# Mutating a nanobody against an FHA domain-containing protein

The target is an FHA domain-containing protein from Microcoleaceae, possibly just one domain of it: MSSGFGSDPIFQARLTPDNAKLLVRNSSSANQKFPLSQIRAIIGRSDAPMSIADIDLTECKIDNKSAISRRHAVIEWVEGKLQIIDLDSTNGTFVNGKQLLTTAPRQPSSPEILKSGDIIKLGNIELEVIADG

The starting binder is a nanobody (VHH): QVQLVESGGGLVQAGGSLRLSCAASGFDIKYAYIHWYRQAPGKEREWVAAIILQGGKTHYADSVKGRFTISRDNAKNTVYLQMNSLKPEDTAVYYCNVEDFGNIRLVKEYWGQGTQVTVSS

The site combines the target's strand residues Arg40, Ile42, Val74 and Ile85 with loops carrying, among others, Gln38, Ile39, Ile52, Asp54, Arg71, Leu87 and Pro108. Numbering runs sequentially along each chain, without an antibody scheme.

Every structure and binding effect here is predicted by computation, not measured. Each step mutates the running best, initially the starting nanobody, and is compared with it.

## R105H

How would you characterise binding after R105H? It is predicted to be impaired. In CDR3, the binder's Arg105 lies against the target's Pro108 and hydrogen-bonds to the backbone of Pro108 and Ser109. With histidine, no reliable complex emerges, perhaps because the shorter side chain cannot reach that loop. Arginine stays.

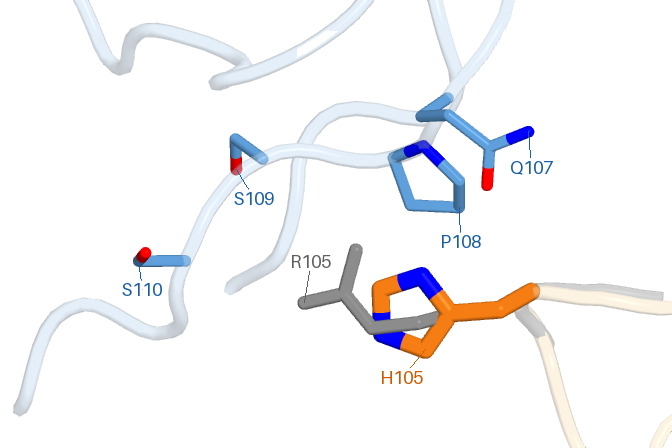
R105H beside the target's Gln107, Pro108 and Ser109, with the old side chain gray, the new one orange and target residues blue. Only one of the repeated predictions is pictured each time, with dashes for its possible hydrogen bonds; some don't hold up in repeat predictions, and the text doesn't count them.

## R105D

What's the verdict on R105D? Unfavorable: weaker predicted binding. Aspartate is short and negative, and cannot donate the hydrogen bonds that arginine offers the target's backbone. That may be why the binder's placement becomes uncertain. The mutation is dropped.

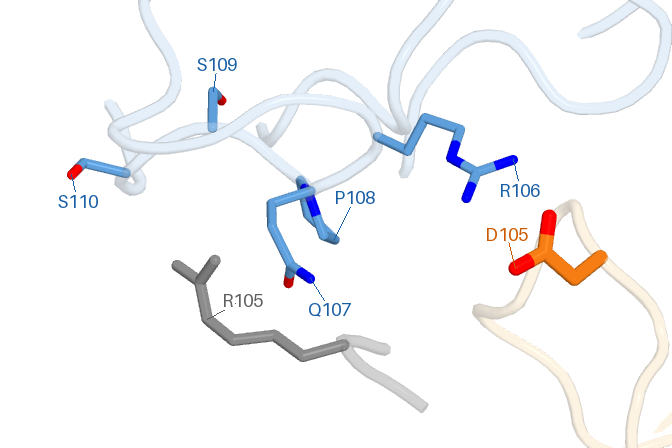
R105D, laid onto the earlier design's pose, near the target's Arg106 to Ser110.

## Y33S and E99D

What do Y33S and E99D mean for target engagement? Probably weaker engagement, with no dependable model of the complex. The binder's Tyr33, in CDR1, contacts the target's Ile42, Ile52 and Asp54 and hydrogen-bonds to the latter two. Its Glu99, in CDR3, forms a salt bridge with the target's Arg71. Both replacements are shorter and may fall out of reach, but we cannot apportion the blame. Neither is kept.

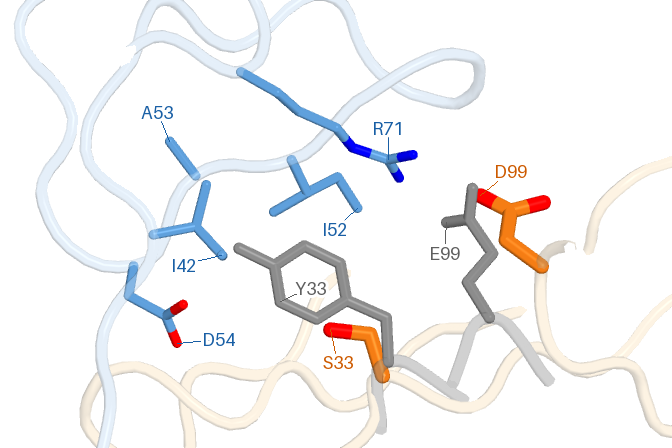
Y33S and E99D, laid onto the earlier design's pose, with the target's Ile42, Ile52, Asp54 and Arg71.

## I52F

How does binding fare with I52F? The prediction is impaired binding. The binder's Ile52, in CDR2, rests against the target's own Ile52 and Asp54. Phenylalanine leaves the pose unresolved, suggesting that a large, greasy ring fits poorly beside that aspartate. It is set aside.

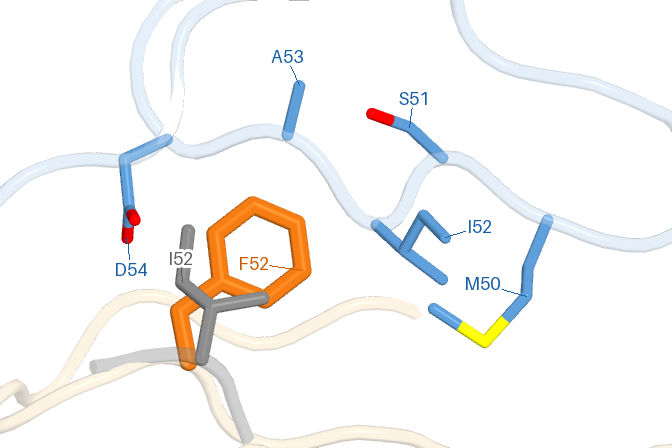
I52F next to the target's Met50 to Asp54.

## L53V and H59F

What's the verdict on L53V with H59F? Unfavorable: binding is expected to weaken. In CDR2, the binder's Leu53 meets the target's Arg40, Ile42 and Asp54, bonding to Asp54 through its backbone, while His59 touches the target's Ile52. Valine shortens one side chain and phenylalanine removes the other's polarity. Either could explain why no convincing complex forms, and both are discarded.

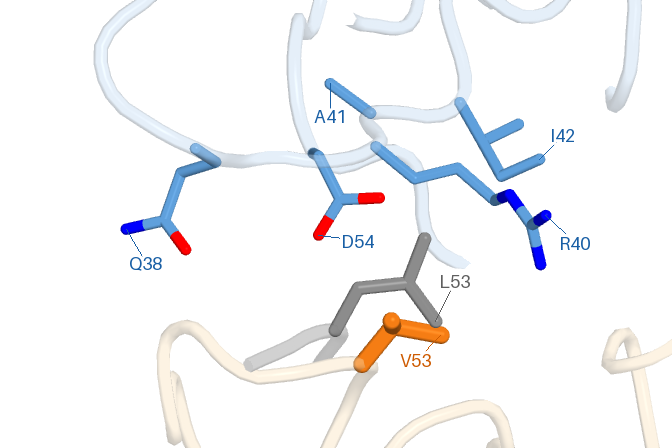
L53V near the target's Arg40, Ile42 and Asp54.

## I104V and R105M

What follows for engagement from I104V and R105M? It probably weakens, and the binder has no trustworthy placement. The binder's Ile104, in CDR3, nestles among the target's Arg40, Val74, Ile85 and Leu87, and valine offers one carbon less to fill that space. Methionine keeps much of Arg105's length but lacks its hydrogen-bond donors. The effects cannot be separated, and the running best stands.

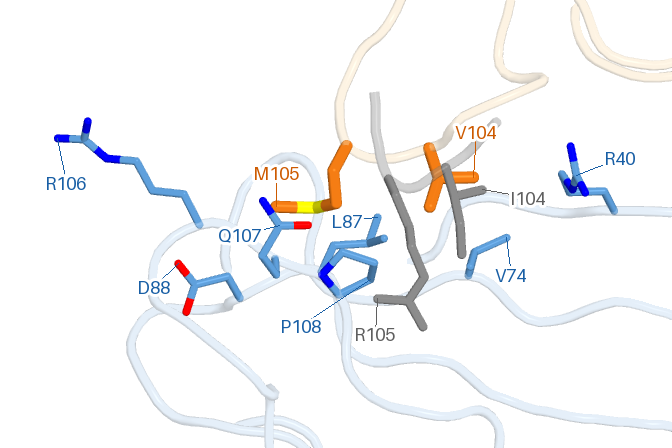
I104V and R105M among the target's Arg40, Val74, Leu87 and Pro108.

## E99W

How would you describe binding after E99W? Impaired, according to the prediction. Tryptophan brings bulk and removes the negative charge that pairs with the target's Arg71. No credible pose remains, which suggests that the salt bridge, the fit or both matter. Glutamate stays.

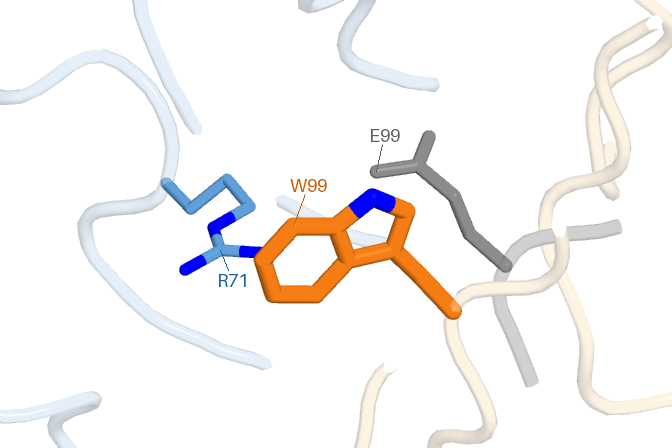
E99W beside the target's Arg71.

## Y31F and A50T

What's the verdict on Y31F with A50T? Favorable: stronger predicted binding. In CDR1, the binder's Tyr31 only grazes the target's Ile39 and Arg40, whereas Phe31 settles against Ile39. In CDR2, Thr50 makes solid contact with the target's Ile52, which alanine scarcely reaches. Both plausibly cover hydrophobic surface better, though neither can be credited alone. The pair enters the running best.

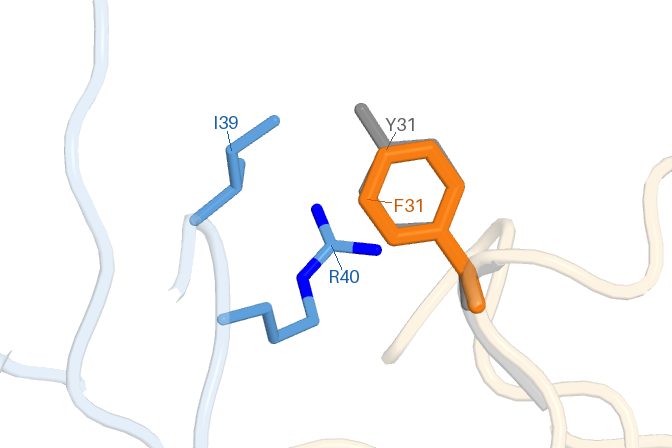
Y31F with the target's Ile39 and Arg40.

## F101W

What should F101W do to engagement? Probably strengthen it. In CDR3, the binder's Phe101 lies against the target's Ile42 and Arg71, with a backbone hydrogen bond to Arg40. Tryptophan preserves all this and extends to Leu87. The broader ring seems to outweigh a lost packing contact between the binder's Tyr33 and the target's Asp54. Trp101 is carried forward.

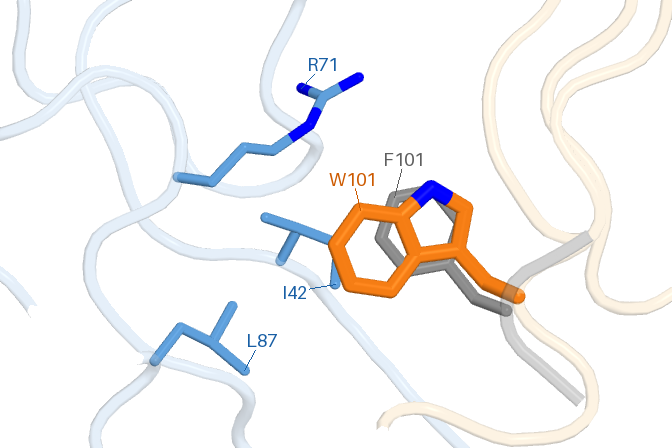
F101W among the target's Ile42, Arg71 and Leu87.

## I52T

How does binding respond to I52T? It is predicted to improve. By now the binder's Ile52 simply leans on the target's Asp54. Threonine has a similar branched shape, but carries a hydroxyl and hydrogen-bonds to that aspartate. The binder's Lys57 also gains a bond to the Asp54 backbone. Together with I52F, this suggests a position suited to something small and polar. Thr52 joins the running best.

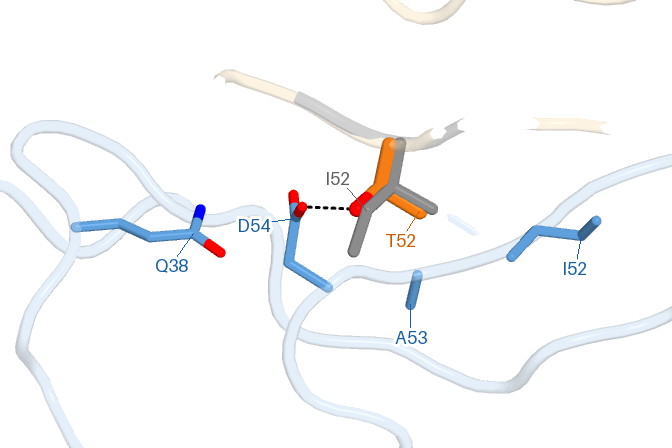
I52T near the target's Ile52, Ala53 and Asp54.

## E99K and W101K

What's the verdict on E99K with W101K? Strongly unfavorable: much weaker predicted binding, with no settled pose. Both of these binder positions face the target's Arg71, so two lysines probably bring repulsion where there was a salt bridge. The ring covering the target's Ile42 and Leu87 goes too. We cannot say which mutation costs more, and neither is kept.

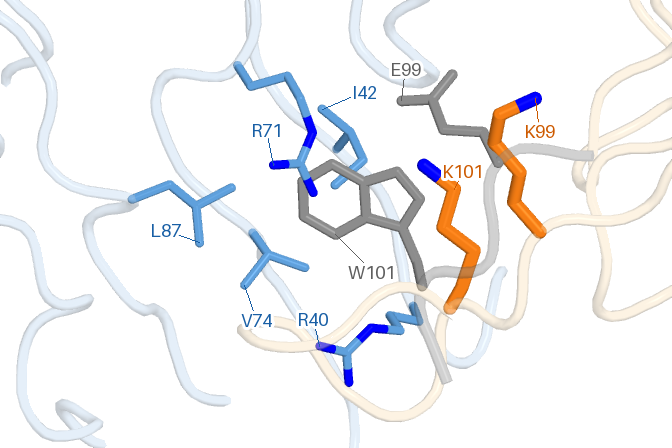
E99K and W101K with the target's Arg40, Ile42, Arg71 and Leu87.

## G56L

What would you expect of engagement after G56L? Probably weaker engagement. The binder's Gly56, in CDR2, just brushes the target's Gln38, and leucine makes fuller contact. However, the binder's Gln54 loses its contact with the target's Ile39 and its hydrogen bond to the Arg40 backbone. The loop may need glycine's flexibility. Glycine stays.

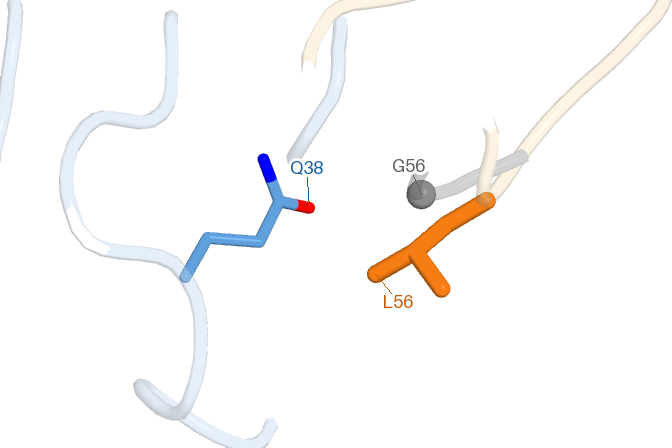
G56L beside the target's Gln38.

## G56L and K57Q

How would you characterise G56L combined with K57Q? Binding is predicted to be impaired. Leu56 again meets the target's Gln38, and Gln57 keeps lysine's hydrogen bond to the target's Asp54 backbone, though without the positive charge. This time the binder's Gln54 keeps its contacts, so their loss cannot be the whole story for G56L. The contacts leave this decline unexplained, and both mutations are dropped.

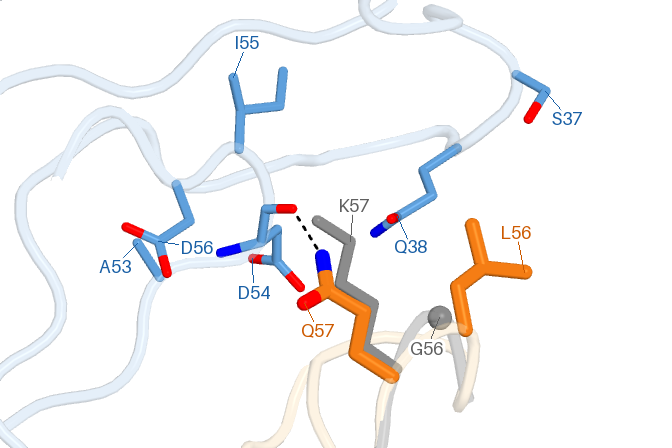
G56L and K57Q near the target's Gln38, Asp54 and Asp56.

## K30R

What's the verdict on K30R? Indifferent: no real change in predicted binding. At this CDR1 position, lysine and arginine carry the same charge and both merely skim the target's Ile39. The running best keeps lysine.

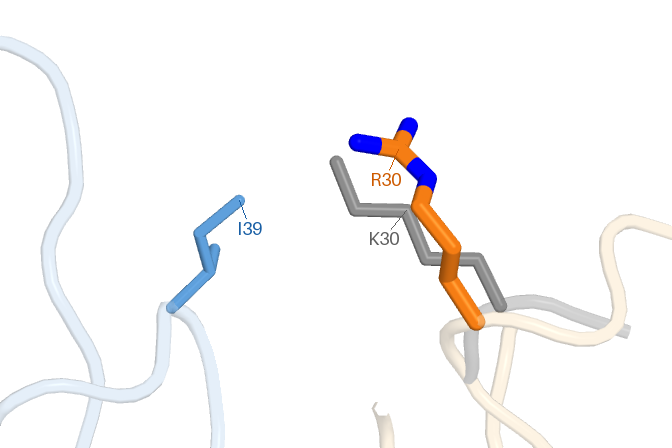
K30R near the target's Ile39.

## Q54G

Where does Q54G leave engagement? Probably weaker. The binder's Gln54, in CDR2, lies along the target's Gln38 and Ile39 and hydrogen-bonds to the backbone of Ile39 and Arg40. Glycine retains only a faint touch on Gln38, and the binder's Lys57 loses its bond to the target's Asp54. The binder's Ile104 gains contact with the target's Val74, apparently too little to compensate. Glutamine stays.

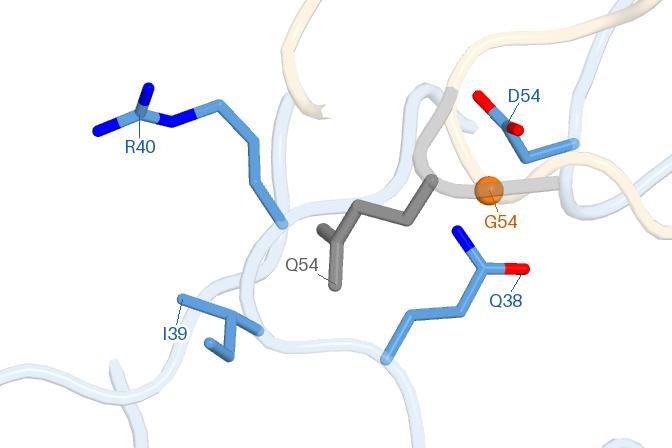
Q54G with the target's Gln38, Ile39, Arg40 and Asp54.

## I104E

How does binding fare with I104E? It is predicted to be severely impaired. The binder's Ile104 sits against the target's Arg40 and Ile85. An acid might seem a good partner for arginine, yet no reliable complex emerges. The likely reason is the cost of burying a charge in a largely hydrophobic patch. Isoleucine stays.

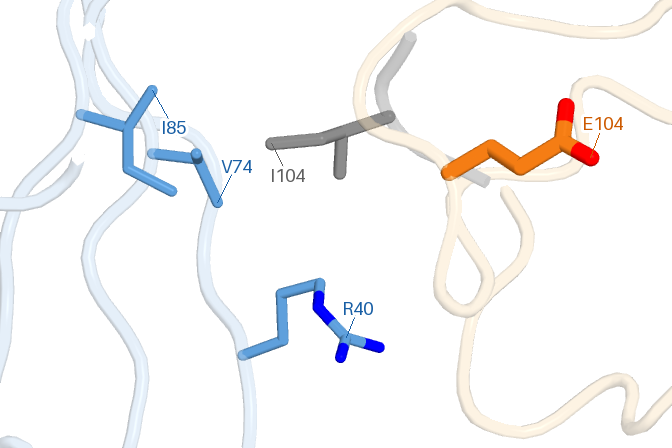
I104E among the target's Arg40, Val74 and Ile85.

## The resulting design

The best design overall carries Y31F, A50T, I52T and F101W: QVQLVESGGGLVQAGGSLRLSCAASGFDIKFAYIHWYRQAPGKEREWVATITLQGGKTHYADSVKGRFTISRDNAKNTVYLQMNSLKPEDTAVYYCNVEDWGNIRLVKEYWGQGTQVTVSS

Its predicted binding is far better than that of the starting nanobody, although the modelled interface is only moderately confident.

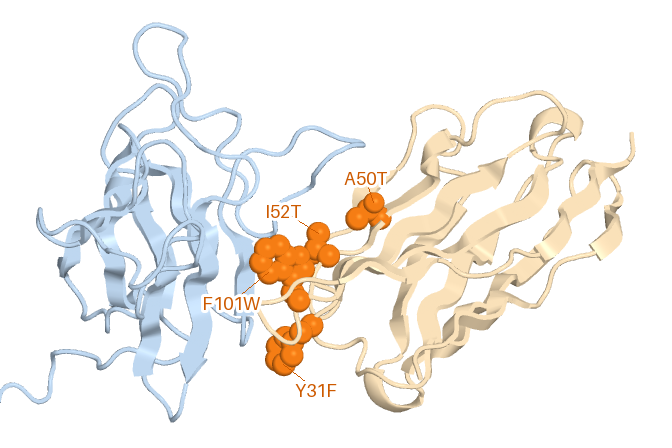
The whole final complex, with the target pale blue, the binder pale orange and the side chains that differ from the start as orange spheres.

## What does this target want from a binder?

The predictions favor hydrophobic side chains over the target's nonpolar patches: tryptophan at binder position 101 for Ile42 and Leu87, and isoleucine at 104 for Ile85. Phe31 and Thr50, favored as a pair, cover the target's Ile39 and Ile52. The binder's Tyr33 and Leu53 flank the target's Ile42 and bond to its Asp54, though each was changed only alongside another mutation.

They also favor well-placed polar partners: a small hydroxyl at binder position 52 for the target's Asp54, glutamate at 99 for Arg71, glutamine at 54 for the backbone of Ile39 and Arg40, and arginine at 105 for the backbone of Pro108 and Ser109.

They argue against a large ring at binder positions 52 or 99, leucine in place of Gly56, and stripping away the hydrogen-bonding side chains at 54 and 105. The largest predicted losses come from an acid at 104 and from paired lysines facing the target's Arg71.